A minibinder against a CBS domain-containing protein from Anaerocolumna

The target is a CBS domain-containing protein from Anaerocolumna, possibly just one domain of it: MIKAFDIMNTKVLSIGPNASVEEAVKIFSQNKISGLPVVDDNNKLIGILTERDIVVFSSDLHVIPLISSSNWISPYTDVSKISSSKRGYDLISKTQVEKVMTKKLYDVTGDASWYEIVKIMKSGKINHIPVVDNERKLIGIITRTDMLNYMAEHGISE

The starting binder is: SSRYPMTDEQRKIYNEVRRLLRALERGEDREKARTELARLLREAARDGDEDDNPDFFFGLMELYEEHSD

The predicted pose of the binder on its target:
């Protein structure tokens, strides 16, 4: 039976709740990822920050930072003006991750089955599932890409 | 149309994956079908995390489950 331990990426990057959105965006861009587990000082999972979370938060402030798949697109990208847009961008960039992150978590333990993982991704409409141990310490992450790559590597009928 | 419909490229991949899975069930060209299936799944994986279209990913999961042992 395929389990989260078999699929997960154990070289999982994370970020603290007091880090800035700007710091998170640099990590997204540098590592070509779109989601970061947020952990406290004890490596306990407390949230997840995605590029979509930043877009949603920005919309609530009536500012439109454009983020595309591992790339940050400033609200000033094809325009050279609008002082209020610049102020909104600066405000968002300095905002703490904790204020933007998703706190409703869809995490699993290493023993979670393939079926359970797919069910959680579907019901939560999510692309990133943190994997934790029994003390809720972060030990890995599963993405939709990880699921597809596992299928490609291990096939259907061995 | 339904929300988040597959793109033309995604539908092409989905249909080809479905065809290859059926060919494997019938025992047709197993080695060729397995090789091409792996290639298509890796192609889908390159777009998996960036695509907000759940129909494609969950469609592939459904096909996989239907044809798994």
């Amino acid at each position: 039976m395929i389990k989260a331990f078999d699929i997960m990426n154990t070289k999982v990057l994370s970020i603290g709740p007091n880090a800035s959105v700007e710091e998170a965006v640099k990590i997204f861009s540098q590592n070509k990822i779109s989601g970061l587990p947020v952990v406290d000082d004890n490596n306990k999972l407390i949230g997840i920050l995605t590029e979509r979370d930043i877009v949603v938060f920005s919309s609530d402030l009536h500012v439109i930072p454009l983020i595309s798949s591992s790339n940050w697109i400033s609200p000033y990208t094809d325009v050279s003006k609008i002082s209020s847009s610049k102020r909104g961008y600066d405000l968002i960039s300095k905002t703490q991750v904790e204020k933007v992150m998703t706190k409703k978590l869809y995490d699993v333990t290493g023993d979670a089955s393939w079926y359970e993982i797919v069910k959680i991704m579907k019901s939560g409409k999510i692309n990133h599932i943190p994997v934790v141990d029994n003390e809720r310490k972060l030990i890995g992450i599963i993405t939709r890409t990880d699921m597809l790559n596992y299928m490609a590597e291990h096939g259907i009928s061995e | 149309s339904s929300r988040y419909p597959m793109t033309d490229e995604q539908r092409k991949i989905y249909n080809e994956v479905r065809r290859l899975l059926r060919a494997l069930e019938r025992g047709e060209d197993r080695e060729k079908a397995r090789t091409e299936l792996a290639r298509l799944l890796r192609e889908a994986a390159r777009d998996g995390d960036e695509d907000d279209n759940p129909d494609f990913f969950f469609g592939l999961m459904e096909l996989y489950e239907e044809h798994s042992d």

Every structure and outcome described here comes from computational prediction, not measurement.

The first design makes the substitution L21M in the binder's first helix, and predicted binding is stronger than for the starting sequence. Methionine rests against the target's I156, as leucine did. Elsewhere, the binder's H67 also reaches I156, and its E50 gains a backbone hydrogen bond to the target's R144. The flexible, unbranched side chain may let the helices settle more comfortably. This becomes the current lead.

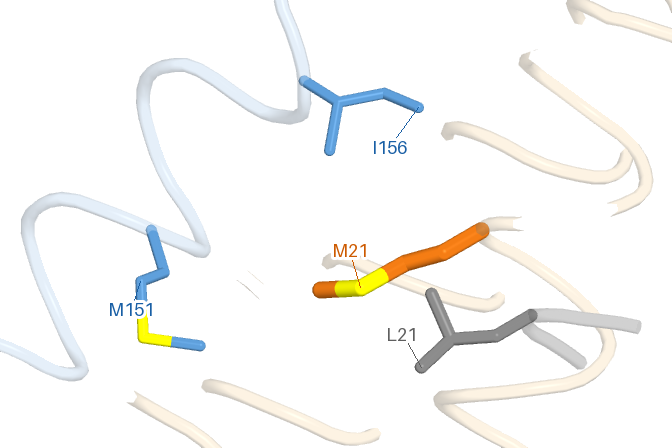
L21M near the target's M151 and I156, with the old side chain in gray, the new one in orange and target residues in blue. Dashes in these pictures mark polar contacts in a single prediction; only those that persist from model to model count as bonds in the text.

With L60Q, in the third helix, the binder is predicted to perform far worse than the current lead. Leucine lies against the target's L148, whereas the glutamine variant has no reliable bound arrangement from which to read contacts. A polar amide is probably a poor replacement in this hydrophobic pairing.

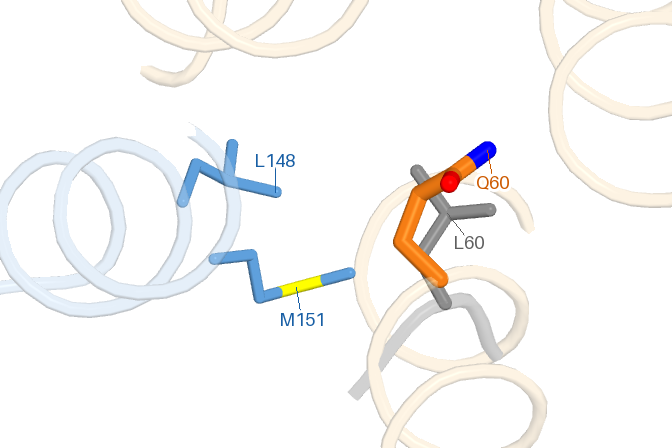
L60Q with the target's L148 and M151.

Following E62W, also in the third helix, the modelled complex is less stable. Glutamate forms a salt bridge with the target's K122, while tryptophan finds no consistent partner. The binder's loop shifts too, with D49 rearranging its hydrogen bonds and E50 losing its bond to the target's R144. Removing the charge pair is the likeliest cost.

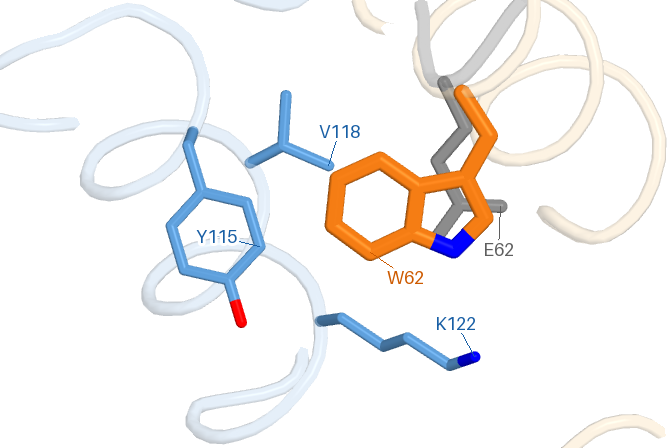
E62W with the target's Y115, V118 and K122.

Predicted binding for L60F is far weaker than for the current lead. Phenylalanine still touches the target's L148, but the binder's L24, E50 and M61 lose contacts with the target's I156, R144 and W114, respectively, despite gains at binder residues D49 and F57. Hydrophobicity alone seems insufficient here, and the ring may be too bulky to sit without displacing its neighbours.

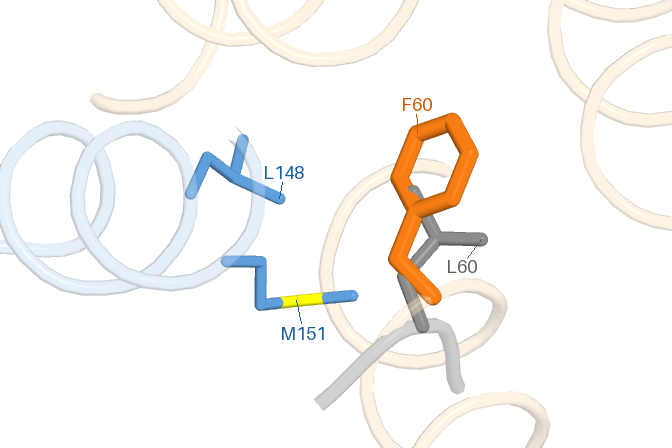
L60F beside the target's L148 and M151.

Against the target, F58Y in the third helix is expected to do better than the current lead. Phenylalanine packs against the target's M121 and K122. Tyrosine keeps both, adds packing against R144, and hydrogen bonds to R144 and the backbone of M121. The added hydroxyl appears to make use of polar groups bordering a greasy patch. The current lead now carries L21M and F58Y.

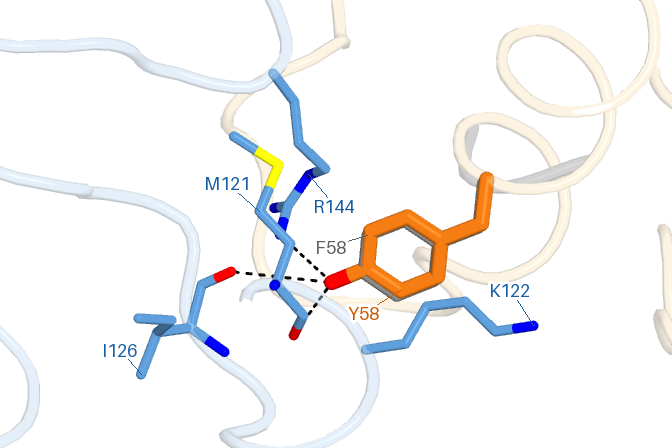
F58Y among the target's M121, K122, I126 and R144.

Y64W, farther along that helix, gives a much less stable predicted complex. Tyrosine nestles among the target's I2, W114, Y150, M151, G155 and I156 and hydrogen bonds to the G155 backbone. Tryptophan keeps most of these neighbours and adds H154, but gives up Y150 and the hydrogen bond, while the binder's E65 comes off W114. The larger ring apparently cannot reproduce tyrosine's fit.

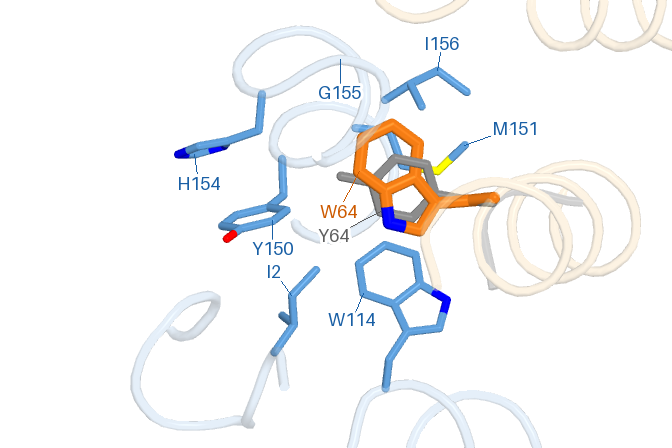
Y64W with target residues including W114, Y150, H154 and G155.

For D51E, in the loop between the second and third helices, computed binding is about level with the current lead. Aspartate only grazes the target's R52 and R144, and glutamate likewise brushes N127 and R144. The binder's A38 loses contact with the target's A152, at no evident cost. The current lead stays unchanged.

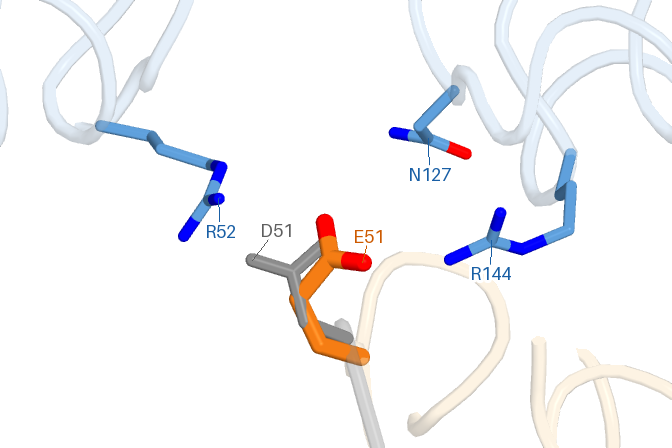
D51E near the target's R52, N127 and R144.

L60F comes up again, now alongside Y58, and is predicted to perform far worse than the current lead. This time no dependable bound arrangement emerges to replace the one in which leucine meets the target's L148. Poor results in both backgrounds suggest that this position needs leucine's size and shape as well as its hydrophobicity.

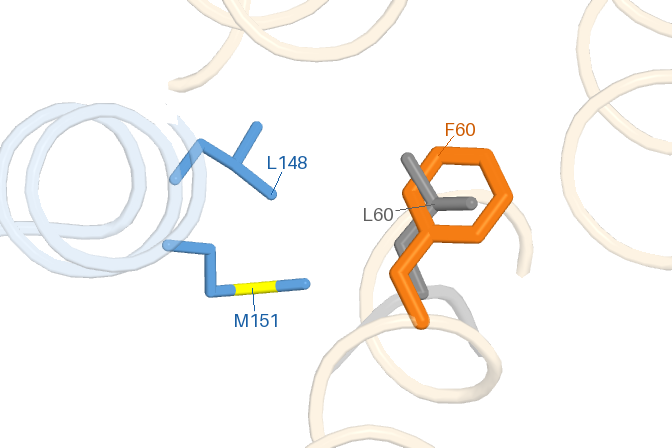
L60F in the Y58 background, with the target's L148 and M151.

After D51P, the modelled complex is about as stable as before. Proline, like aspartate, makes only glancing contact with the target's R52 and R144, and the binder's A38 and R42 come away from the target's A152. Since neither lengthening the acid nor removing it matters much, position 51 probably contributes little. Aspartate is retained.

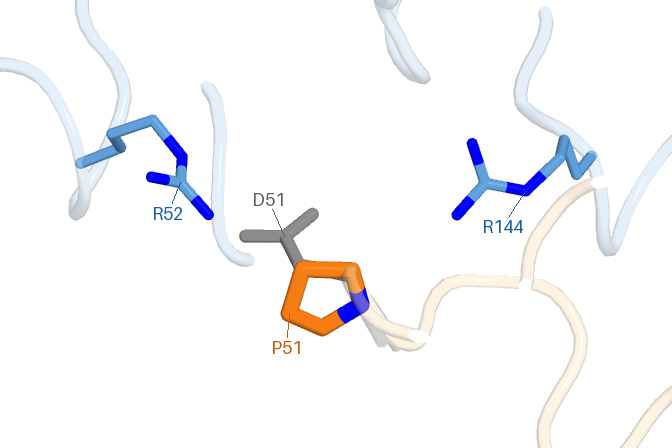
D51P near the target's R52 and R144.

Binding is predicted to be weaker for G48Q, in the same loop. Glycine makes a backbone hydrogen bond to the target's R144, whereas glutamine holds no lasting contact. The binder's A45 also loses its backbone bond to the target's T145, and D49 lets go of the target's N127. Glycine may permit a loop conformation that a residue with a side chain adopts less easily.

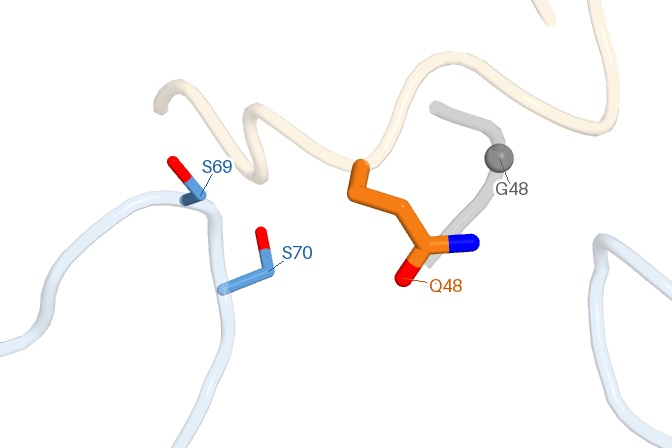
G48Q with the target's S69 and S70, the old binder superimposed on the new pose.

E65D, in the third helix, is expected to perform on par with the current lead. Glutamate lies against the target's W114 and Y115, and the shorter aspartate reaches only W114. The Y115 contact therefore looks dispensable, but there is no gain, and glutamate stays.

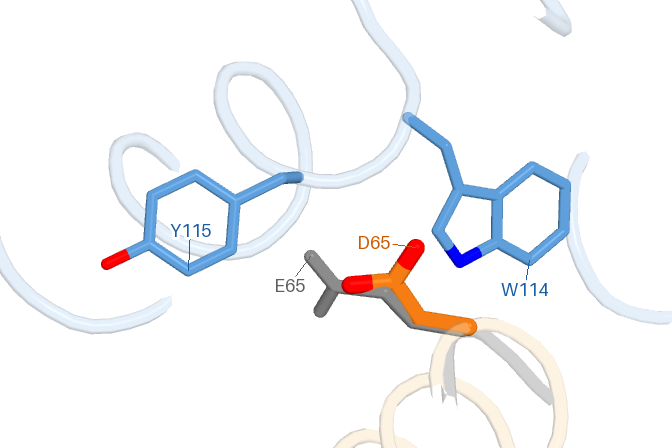
E65D beside the target's W114 and Y115.

With R34Y, in the second helix, the predicted complex is less stable. Arginine has no persistent contact with the target, while tyrosine hydrogen bonds to the backbone of the target's E153 and packs against G155. These added contacts do not explain the decline.

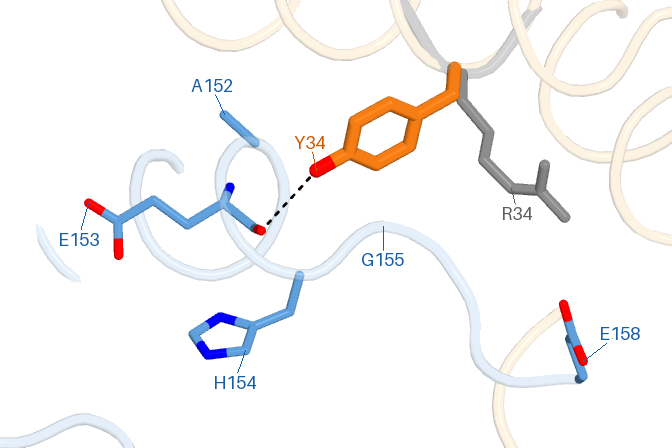
R34Y near target residues A152 to G155 and E158.

Computed binding for the loop substitution E50W falls below that of the current lead. Glutamate's backbone hydrogen bonds to the target's R144, and tryptophan has no stable contact. The binder's G48 also loses R144, and D49 loses the target's N127. Extra packing by the binder's F57 and M61 does not make up the difference, which suggests that the bulky ring unsettles a useful loop arrangement.

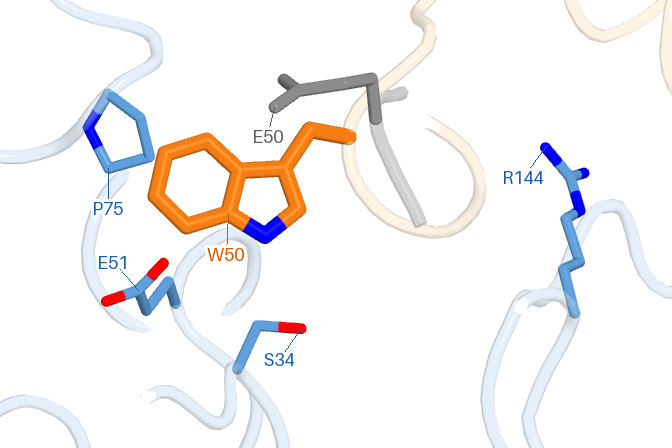
E50W with the target's S34, E51, P75 and R144.

S68D, in the binder's C-terminal tail, is predicted to fare worse against the target. Serine just skims the target's I156. Aspartate instead packs against the target's I2 and hydrogen bonds to its backbone, while the binder's Y64 loses contact with I156. The new attachment may come at the expense of how Y64 is seated.

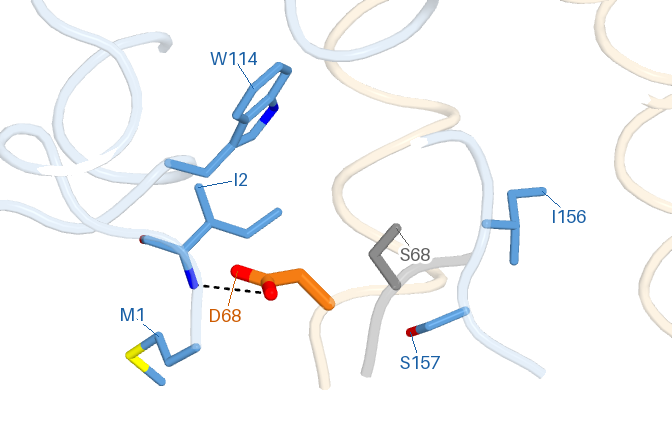
S68D with target residues including I2, W114 and I156.

Following D69E, at the binder's C-terminus, modelled stability is essentially unchanged. Neither acid engages the target consistently, so an extra methylene presumably has little to affect. The current lead keeps aspartate.

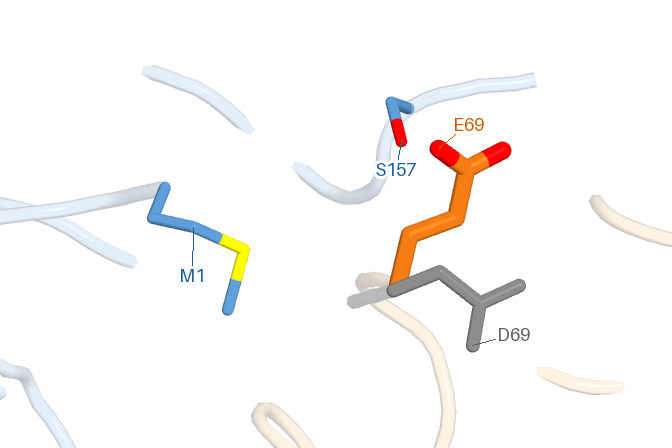
D69E near the target's M1 and S157.

Predicted binding for Y64F is far below that of the current lead. Phenylalanine keeps tyrosine's packing against the target's I2, W114, Y150, M151 and G155, but loses I156 and the hydrogen bond to the G155 backbone. The binder's Y58 also stops packing against the target's R144. Only a hydroxyl has been removed, so its hydrogen bond probably does much to fix this helix in place.

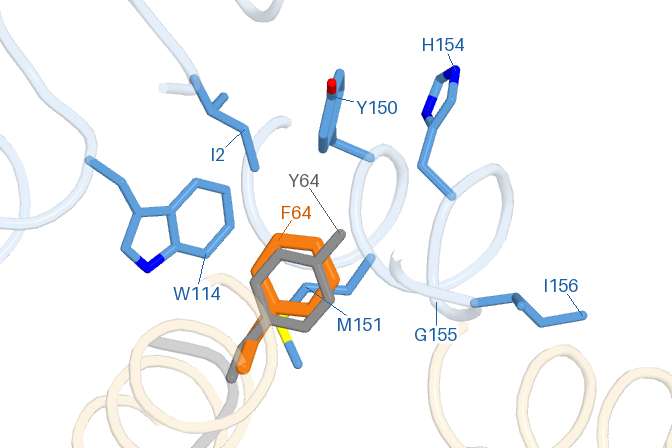
Y64F with target residues including W114, Y150, G155 and I156.

Against the target, Y58D is expected to do worse than the current lead. Aspartate keeps contact with the target's K122 and forms a salt bridge to R144, but forfeits tyrosine's packing and hydrogen bond at M121. The binder's E50 gains bonds to the target's N127 and T145, while A45, G48 and D49 each lose one. A charge pair seems a poor exchange for a ring that both covers the patch and hydrogen bonds at its edge.

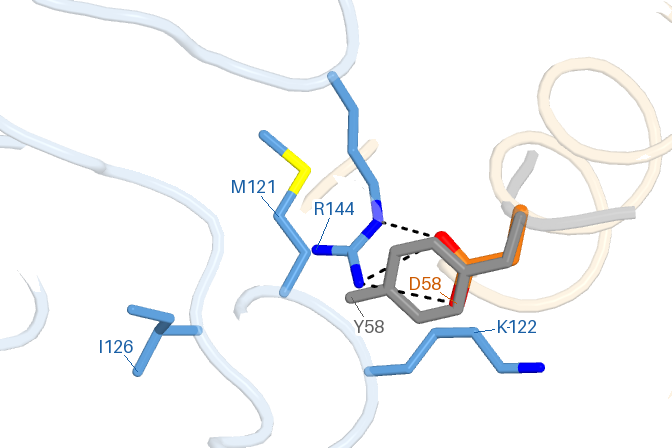
Y58D among the target's M121, K122, I126 and R144.

With Y64R, the modelled complex is much less stable. Arginine still lies against the target's I2, W114 and M151, but loses packing with Y150, G155 and I156, and hydrogen bonds to the backbone of I156 instead of G155. The binder's D49 and Y58 shed contacts too. Like tryptophan and phenylalanine, arginine lacks the G155 bond, which suggests that the site needs both tyrosine's ring and its precisely placed hydroxyl.

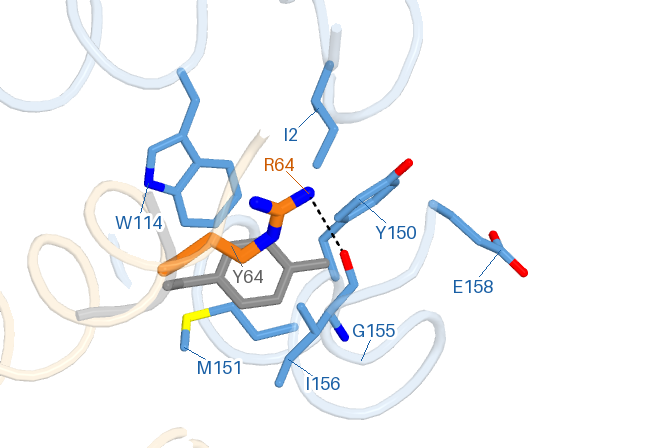
Y64R with target residues including W114, Y150, G155 and I156.

The best design overall carries L21M and F58Y. It is predicted to bind far better than the starting sequence, with a confidently modelled interface, and its sequence is: SSRYPMTDEQRKIYNEVRRLMRALERGEDREKARTELARLLREAARDGDEDDNPDFFYGLMELYEEHSD

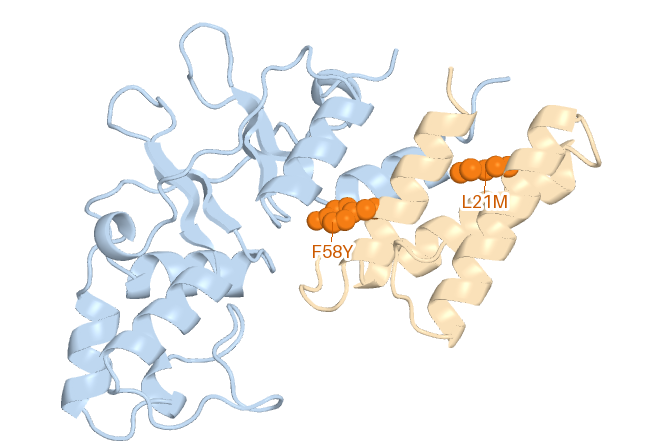
The whole final complex, with the target in pale blue, the binder in pale orange and the side chains that differ from the start as orange spheres.

The predictions favor a binder whose third helix presents closely fitting side chains to a largely hydrophobic surface. They call for tyrosine at 64, bonded to the target's G155 backbone, and leucine at 60 against the target's L148, since every replacement tried at either position is heavily penalized. At 58 they prefer tyrosine, which spans the target's M121, K122 and R144, over phenylalanine or aspartate. Glutamate at 62 suits the target's K122, and methionine at 21 is preferred to leucine beside the target's I156. The binder's M61 also packs against the target's W114 and V118, though it was never varied.

In the loop, the predictions favor keeping G48 and E50, whose backbones bond to the target's R144, on either side of D49, which bonds to the target's N127, T143 and T145. Binder positions 51, 65 and 69 tolerate the substitutions tried without benefiting from them. The changes to avoid are added bulk at 48, 50 or 60, a polar residue at 60, and loss of the charge pair at 62 or the hydroxyl at 64. New contacts at the periphery are no guarantee either, as both Y34 and D68 add a hydrogen bond yet weaken predicted binding.